# Substitutions in a nanobody modelled against a Clostridium nuclease-like protein

A glutamate in a loop, just past a helical leucine and isoleucine, was the most distinctive residue of the site examined here. The target was a Phage-Barnase-EndoU-ColicinE5/D-RelE like nuclease 3 domain-containing protein from Clostridium, possibly a single domain of it, and the binder was a 113-residue nanobody (VHH). All structures and effects on binding described here were computed, and none was measured.

Target sequence: MKKMYRIYKKVGNLNISLIEELIEYDFPSSVYISSRVINHIIKKHGKQFTKTVKNNIIKIMEEIIRCPDYIGIDPLRINSGALELVKKIDSNILLALEYDEEGQYIYVATMYPITESRMISRLNSGRLISCNDEETQDIF

Starting nanobody: QVQLQESGGGLVQPGGSLRLSCAASGTDLSLWAGGWYRQAPGKERELVASIGVRDNTKYAESVEGRFTISRDNVKNTLYLQMNSLKPEDTAMYYCRDKGSRSWGQGTQVTVSS

Predicted structure:
Amino acid sequence: MKKMYRIYKKVGNLNISLIEELIEYDFPSSVYISSRVINHIIKKHGKQFTKTVKNNIIKIMEEIIRCPDYIGIDPLRINSGALELVKKIDSNILLALEYDEEGQYIYVATMYPITESRMISRLNSGRLISCNDEETQDIF
Amino acid sequence: QVQLQESGGGLVQPGGSLRLSCAASGTDLSLWAGGWYRQAPGKERELVASIGVRDNTKYAESVEGRFTISRDNVKNTLYLQMNSLKPEDTAMYYCRDKGSRSWGQGTQVTVSS
Repeated sequence: MKKMYRIYKKVGNLNISLIEELIEYDFPSSVYISSRVINHIIKKHGKQFTKTVKNNIIKIMEEIIRCPDYIGIDPLRINSGALELVKKIDSNILLALEYDEEGQYIYVATMYPITESRMISRLNSGRLISCNDEETQDIF
Repeated sequence: QVQLQESGGGLVQPGGSLRLSCAASGTDLSLWAGGWYRQAPGKERELVASIGVRDNTKYAESVEGRFTISRDNVKNTLYLQMNSLKPEDTAMYYCRDKGSRSWGQGTQVTVSS
């Protein structure tokens, strides 16, 4: 138990006001990453990244957390707080997050480029939504 | 295309009960927060009850203890059970899916002796 908290490095804070509006659940804002997950991302997805993204993985994670373009929910992991953040860097980069309920923190599970066809499919199904869309006041 | 259809409104005497339903298509209500809102003539639309992705609920103070929001993920339907109705509850009631930011057409609830 103790090793999980001491291995992780903080990589940012979620935009709580946006997330709370969309899912209405009080998650912790702090997001963490472990060196083991970083190594896994590079080994599994490293060839899918541009050289710039691969060389700046932590900075890219921090930017995605700070200012995502899209937010998603993994329907198979809803109860574990399975948030997905997507931001256009060179390509659309997806950051998958998971909630450790015992430790009361959120951690990065993986990161990878998401294809345009998958983006469109998830937007059409409602699994992924744009962070920049706002309803007009006149709709009410 | 997202469609939300409310039903279950009507005329009821004070102290009565109604159950509102909101059937959804083109969206999955289990993925995002949902809510019931109401608007009386000449007033702003206000939140009545909401349900989050982990089935956590919130209620306006004016309805807490009398109304219950719930969701059936198999039927893709949002409900509002309204008990101990008061004339002040008279309004057009709307459901909303926060992920798609969609509204239904509304169902009228009228509480009058």

Numbering is sequential along each chain and follows no antibody scheme. In the starting model, the nanobody's CDR1 placed W32 among target L22, I23, I73 and I129, while its S50, N56 and K98 converged on the glutamate, target E24. Each round altered the nanobody and compared the result with the template, the best design up to that point.

## Round 1. G99→R

Computed binding fell sharply with G99→R in CDR3. The glycine had only grazed target I129, and with arginine the complex could not be modelled reliably. A long, charged side chain probably had no room beside this hydrophobic residue. The starting design remained the template.

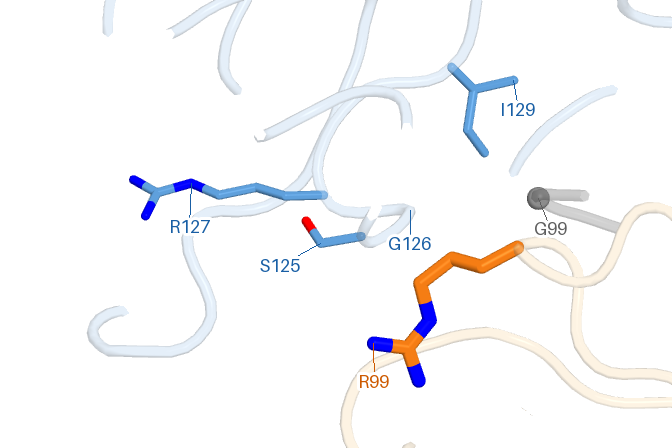
G99→R near target G126, R127 and I129, with the old side chain in gray, the new one in orange and target residues in blue. In every panel, a dashed line is a polar contact in that particular model; some don't hold up in repeat predictions, and the text doesn't count them.

## Round 2. K98→Y

The CDR3 substitution K98→Y left computed binding about level and was not retained. Lysine had formed a salt bridge with target E24, whereas tyrosine lay against both E21 and E24. Binder V53 also reached target I73, and binder N56 reached target Y25. The added packing may have offset the lost charge pair.

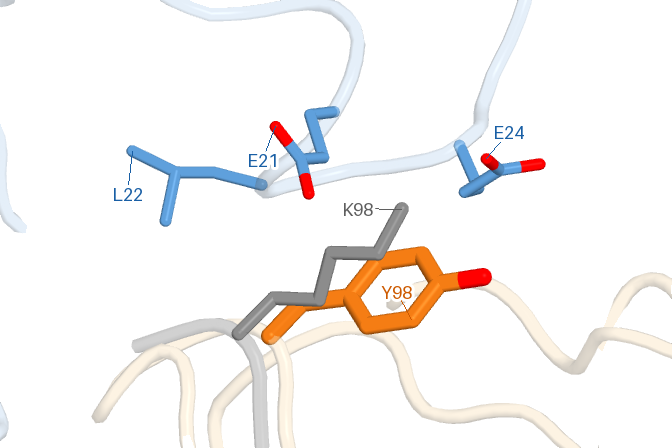
K98→Y beside target E21, L22 and E24.

## Round 3. R54→K

With R54→K in CDR2, computed binding went up. Arginine had rested against target Y25 and hydrogen-bonded to the backbone of N79. Lysine preserved both interactions and also packed against N79, suggesting that the slimmer side chain fitted more closely while keeping its hydrogen-bond donor. This variant became the template.

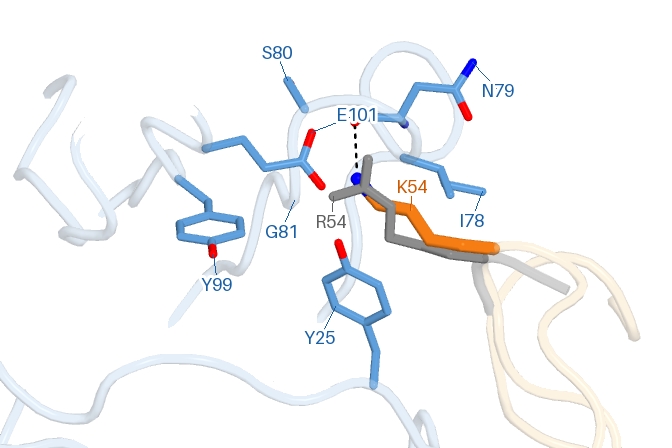
R54→K with target Y25, N79 and E101.

## Round 4. W32→F and G52→E

Combining W32→F in CDR1 with G52→E in CDR2 brought a large drop in computed binding, and no dependable pose emerged. The tryptophan had nestled among target L22, I23, I71, G72, I73 and I129 and donated a hydrogen bond to the G126 backbone. Phenylalanine is smaller and lacks that donor. The glycine had lain lightly against target I23 and E24, where glutamate would add bulk and a repelling charge. Either substitution could have been responsible, and neither was kept.

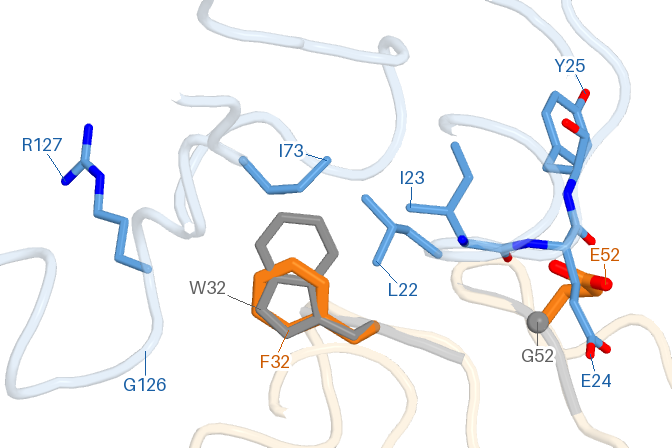
W32→F and G52→E overlaid on the template pose, near target L22, I23, E24, I73 and G126.

## Round 5. S30→P

S30→P in CDR1 sent computed binding steeply down and was discarded. The serine's marginal contact with target I78 did not explain why the variant lacked a credible pose. Proline restricts the backbone and removes an amide hydrogen, so it may have distorted the loop that presents binder W32.

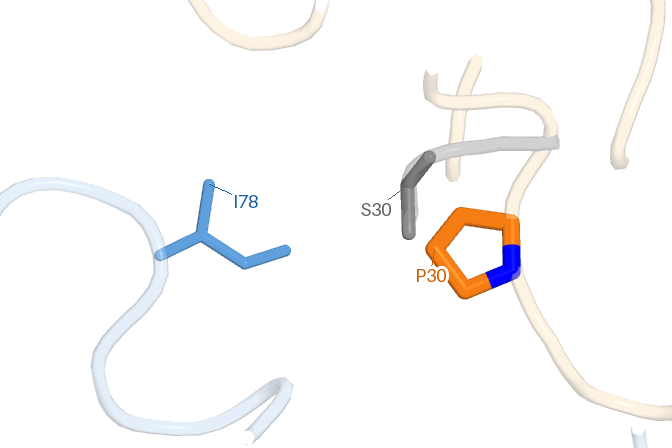
S30→P overlaid on the template pose, beside target I78.

## Round 6. K98→H and R101→K

The CDR3 pair K98→H and R101→K raised computed binding. At position 98, a salt bridge to target E24 and contact with L22 gave way to hydrogen bonds with E24 and the E21 backbone, which histidine's two ring nitrogens are suited to make. At position 101, arginine had bonded to the target S130 backbone and touched T136, while lysine merely brushed E135.

Binder V53 and N56 gained contact with target I73 and Y25, respectively, and binder K54 lost its packing against target N79. This round alone could not apportion the credit, and both substitutions entered the template.

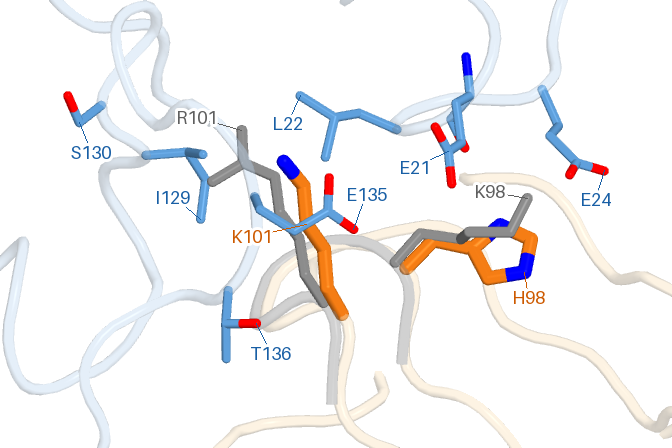
K98→H and R101→K with target E21, E24, S130, E135 and T136.

## Round 7. S30→G and N56→S

Computed binding declined when S30→G in CDR1 was paired with N56→S in CDR2. Position 30 stayed in faint contact with target I78. Serine at 56 kept the hydrogen bond to the target E24 backbone but no longer lay against Y25. That loss, or extra loop flexibility from glycine, could account for the decline. The template was unchanged.

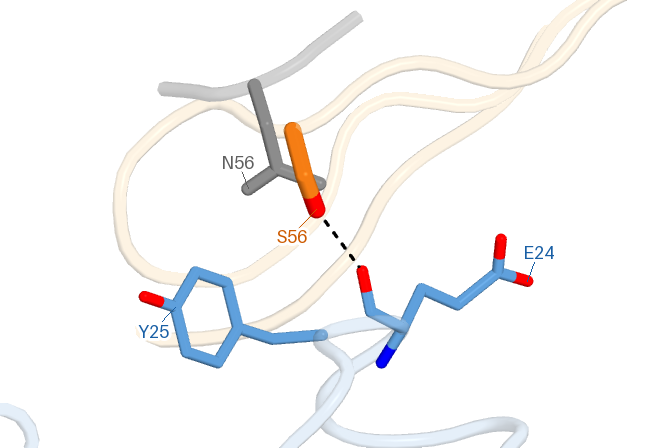
N56→S next to target E24 and Y25.

## Round 8. W32→Y

For W32→Y in CDR1, computed binding went far down. Tyrosine still touched target L22 and I129 and bonded to the G126 backbone, adding a bond to the R127 backbone, but it lost I23, I71, G72 and I73. Binder L31 and V53 also left target I73 and binder N56 left target Y25, although binder K54 regained packing against target N79. The extra hydrogen bond apparently could not replace the broad hydrophobic surface of the indole, so tryptophan stayed.

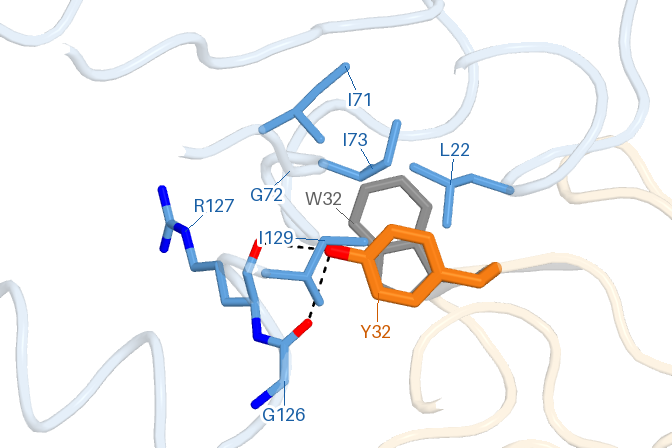
W32→Y among target L22, I71, I73, G126, R127 and I129.

## Round 9. H98→L

A large loss of computed binding followed H98→L in CDR3, leaving the binder's placement uncertain. Leucine could make neither of histidine's hydrogen bonds, to target E24 and the E21 backbone. A purely nonpolar side chain was probably a poor match for this acidic patch, and it was rejected.

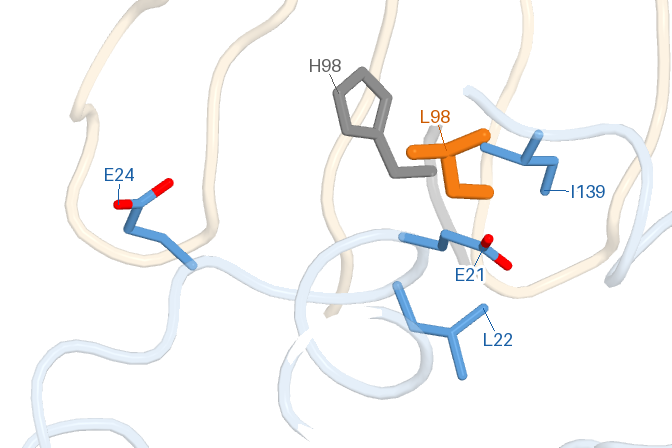
H98→L near target E21, L22 and E24.

## Round 10. K54→Y and H98→N

Together, K54→Y in CDR2 and H98→N in CDR3 lowered computed binding, and the nanobody adopted a different pose. Position 54 left target Y25, F27 and the N79 backbone to settle against target A96, A109 and T110. Position 98 gave up its bonds to target E21 and E24 and only skimmed E101. Changing both polar anchors may have released the original pose, though their effects could not be separated. Neither was carried forward.

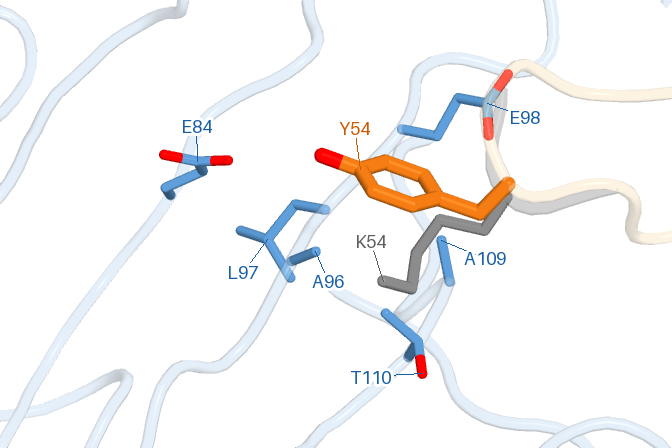
K54→Y near target A96, A109 and T110, with the template laid onto the variant's pose.

## Round 11. G99→I

G99→I in CDR3 cut computed binding heavily and was set aside. The glycine had sat at the edge of target L22 and I129, seemingly suitable neighbours for isoleucine, yet no reliable complex resulted. Since arginine had fared similarly, the position probably required a lack of bulk or a backbone shape available to glycine.

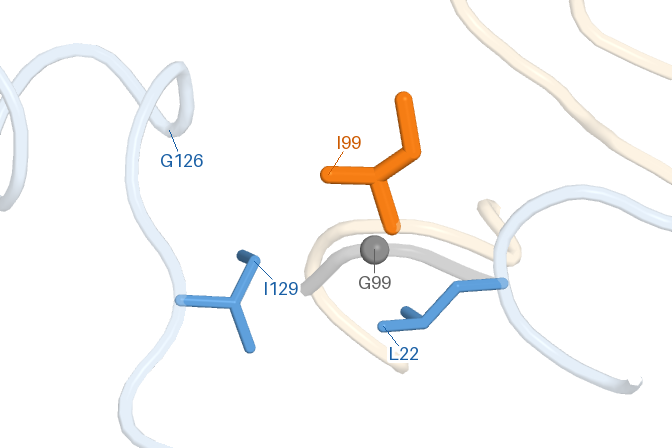
G99→I overlaid on the template pose, near target L22, G126 and I129.

## Round 12. H98→Y

On introducing H98→Y in CDR3, computed binding dropped greatly, and the template kept histidine. The variant had no well-defined pose, and the longer tyrosine may have been unable to reproduce the bonds to target E21 and E24. Tyrosine had matched lysine in round 2, but against a weaker template with arginines at 54 and 101. The contacts did not explain why it held a pose only in that setting.

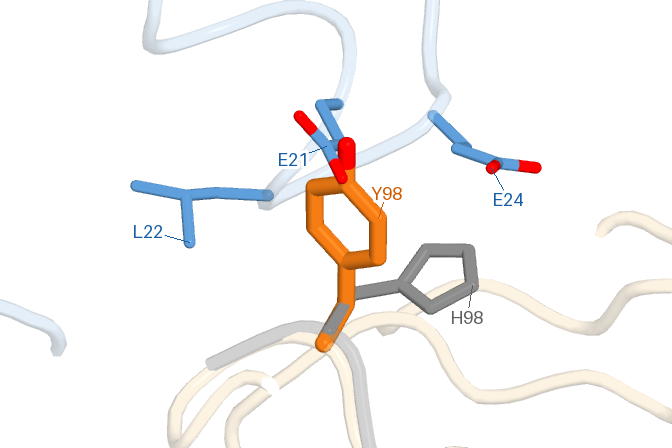
H98→Y overlaid on the template pose, beside target E21, L22 and E24.

## Round 13. A33→M and G99→Y

The double substitution A33→M in CDR1 and G99→Y in CDR3 pushed computed binding far below the template's and was dropped. Alanine had shared a main-chain hydrogen bond with target L22 and fitted against I23 and E24, while glycine had bordered L22 and I129. Crowding at either position could explain the absence of a trustworthy pose. Given the earlier results at 99, methionine could not be judged separately.

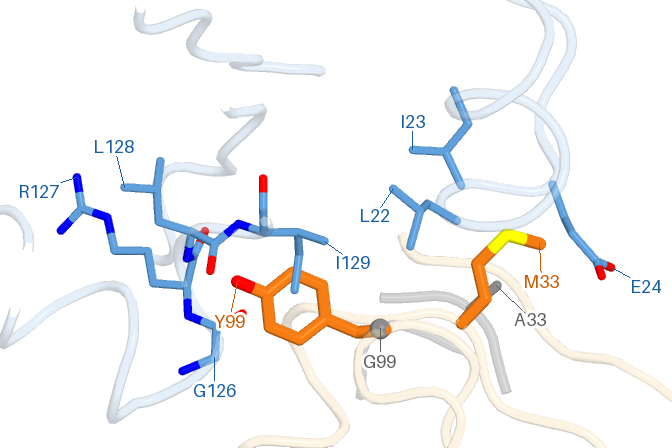
A33→M and G99→Y overlaid on the template pose, with target L22, I23, E24 and I129.

## Round 14. H98→K

Restoring the original CDR3 residue by H98→K reduced computed binding by a wide margin. The salt bridge to target E24 returned, but the bond to the E21 backbone disappeared. Binder V53 and N56 lost target I73 and Y25, while framework W103 gained target F140. Because K101 was still present, the result pointed to histidine as the source of the gain in round 6, perhaps because ring geometry mattered more than charge. H98 was retained.

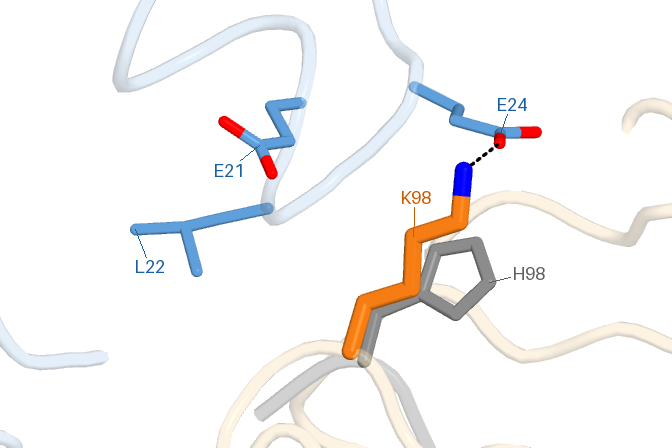
H98→K alongside target E21, L22 and E24.

## Round 15. D28→F

Computed binding went down markedly with D28→F in CDR1, which was not adopted. The aspartate had made only glancing contact with target S125, too little to explain why the variant could not be placed with confidence. The bulky ring may have crowded the target or altered the shape of CDR1.

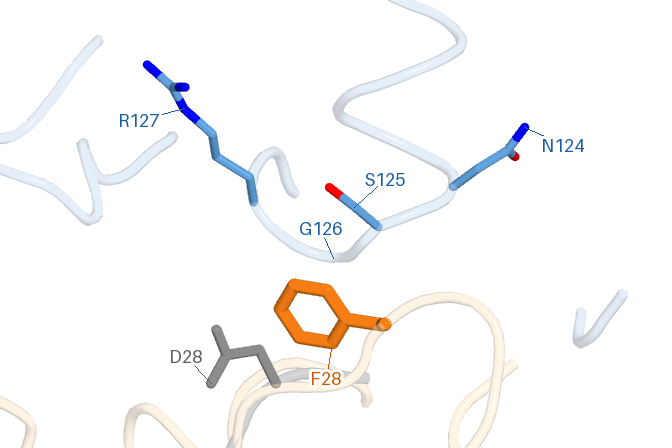
D28→F overlaid on the template pose, near target N124, S125 and G126.

## Round 16. G52→L

G52→L in CDR2 caused a steep fall in computed binding and yielded no convincing pose. The glycine had just reached target I23 and E24, beside the main-chain hydrogen bond from binder V53 to target I23. Leucine probably obstructed this close approach, as glutamate may have done in round 4. The template kept glycine.

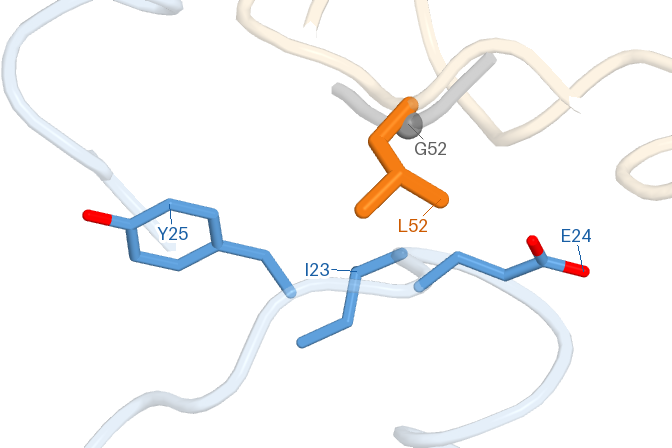
G52→L overlaid on the template pose, beside target I23, E24 and Y25.

## Round 17. V53→M

Computed binding rose with V53→M in CDR2. Methionine kept valine's main-chain bond and side-chain contact with target I23, and exchanged I73 for Y25, F27, N79 and G81. Its longer, flexible side chain appeared to fill a partly aromatic recess beyond valine's reach.

Binder K54 now packed against target N79 and bonded to it through its own backbone, replacing the earlier bond to the N79 backbone. Binder S50 drew against target E24, while binder L31 and A33 lost target R127 and E24, respectively. The variant became the template.

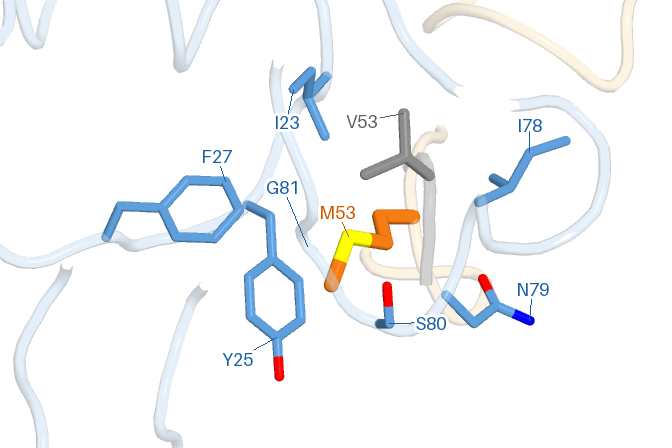
V53→M among target I23, Y25, F27, N79 and G81.

## Round 18. G34→N

G34→N in CDR1 moved computed binding down and was not kept. Neither residue made persistent contact with the target, so the interface offered no explanation. An indirect effect on the neighbouring binder residues W32 and A33 was possible.

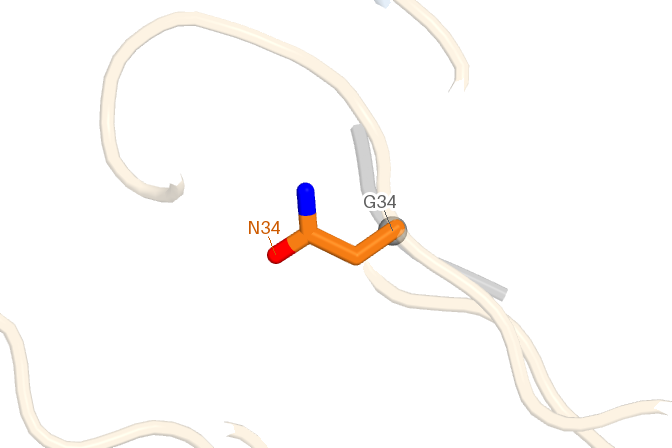
G34→N, with no target residue close enough to be drawn.

## Final design and preferences of the site

The best design came from round 17 and carried V53→M, R54→K, K98→H and R101→K. Its computed binding was far above that of the starting nanobody, and its interface was predicted with confidence.

Final nanobody: QVQLQESGGGLVQPGGSLRLSCAASGTDLSLWAGGWYRQAPGKERELVASIGMKDNTKYAESVEGRFTISRDNVKNTLYLQMNSLKPEDTAMYYCRDHGSKSWGQGTQVTVSS

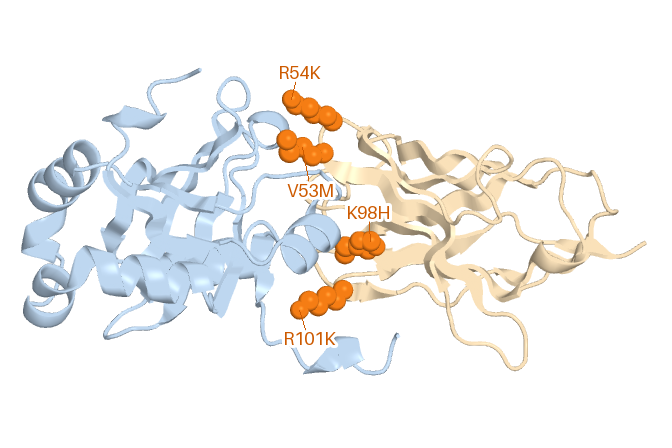
The final complex, with the target in pale blue, the binder in pale orange and side chains that differ from the start as orange spheres.

The predictions favored a large hydrophobic anchor, with tryptophan at binder position 32 covering target L22, I23, I71 to I73 and I129 and bonding to the G126 backbone. Binder L31 extended this surface to target P75 and I78, and binder A33 and M53 formed main-chain bonds with target L22 and I23. Position 53 did better with a long, flexible nonpolar side chain reaching target Y25 and F27. At position 54, lysine was preferred to arginine, lying against target Y25 and N79 and finally pairing with E101.

The acidic part of the site suited well-placed hydrogen-bond donors. Histidine was the best residue tried at 98, although only its bond to the target E21 backbone persisted in the final model. There, binder S50 and N56 hydrogen-bonded to target E24, and binder K58 and R96 formed salt bridges with target E24 and E21, respectively.

The predictions disfavored a smaller aromatic residue at 32, proline at 30, phenylalanine at 28 and leucine at 98. They also favored keeping the binder's glycines at 34, 52 and 99, where every variant with a larger side chain lowered computed binding despite slight or absent contact with the target.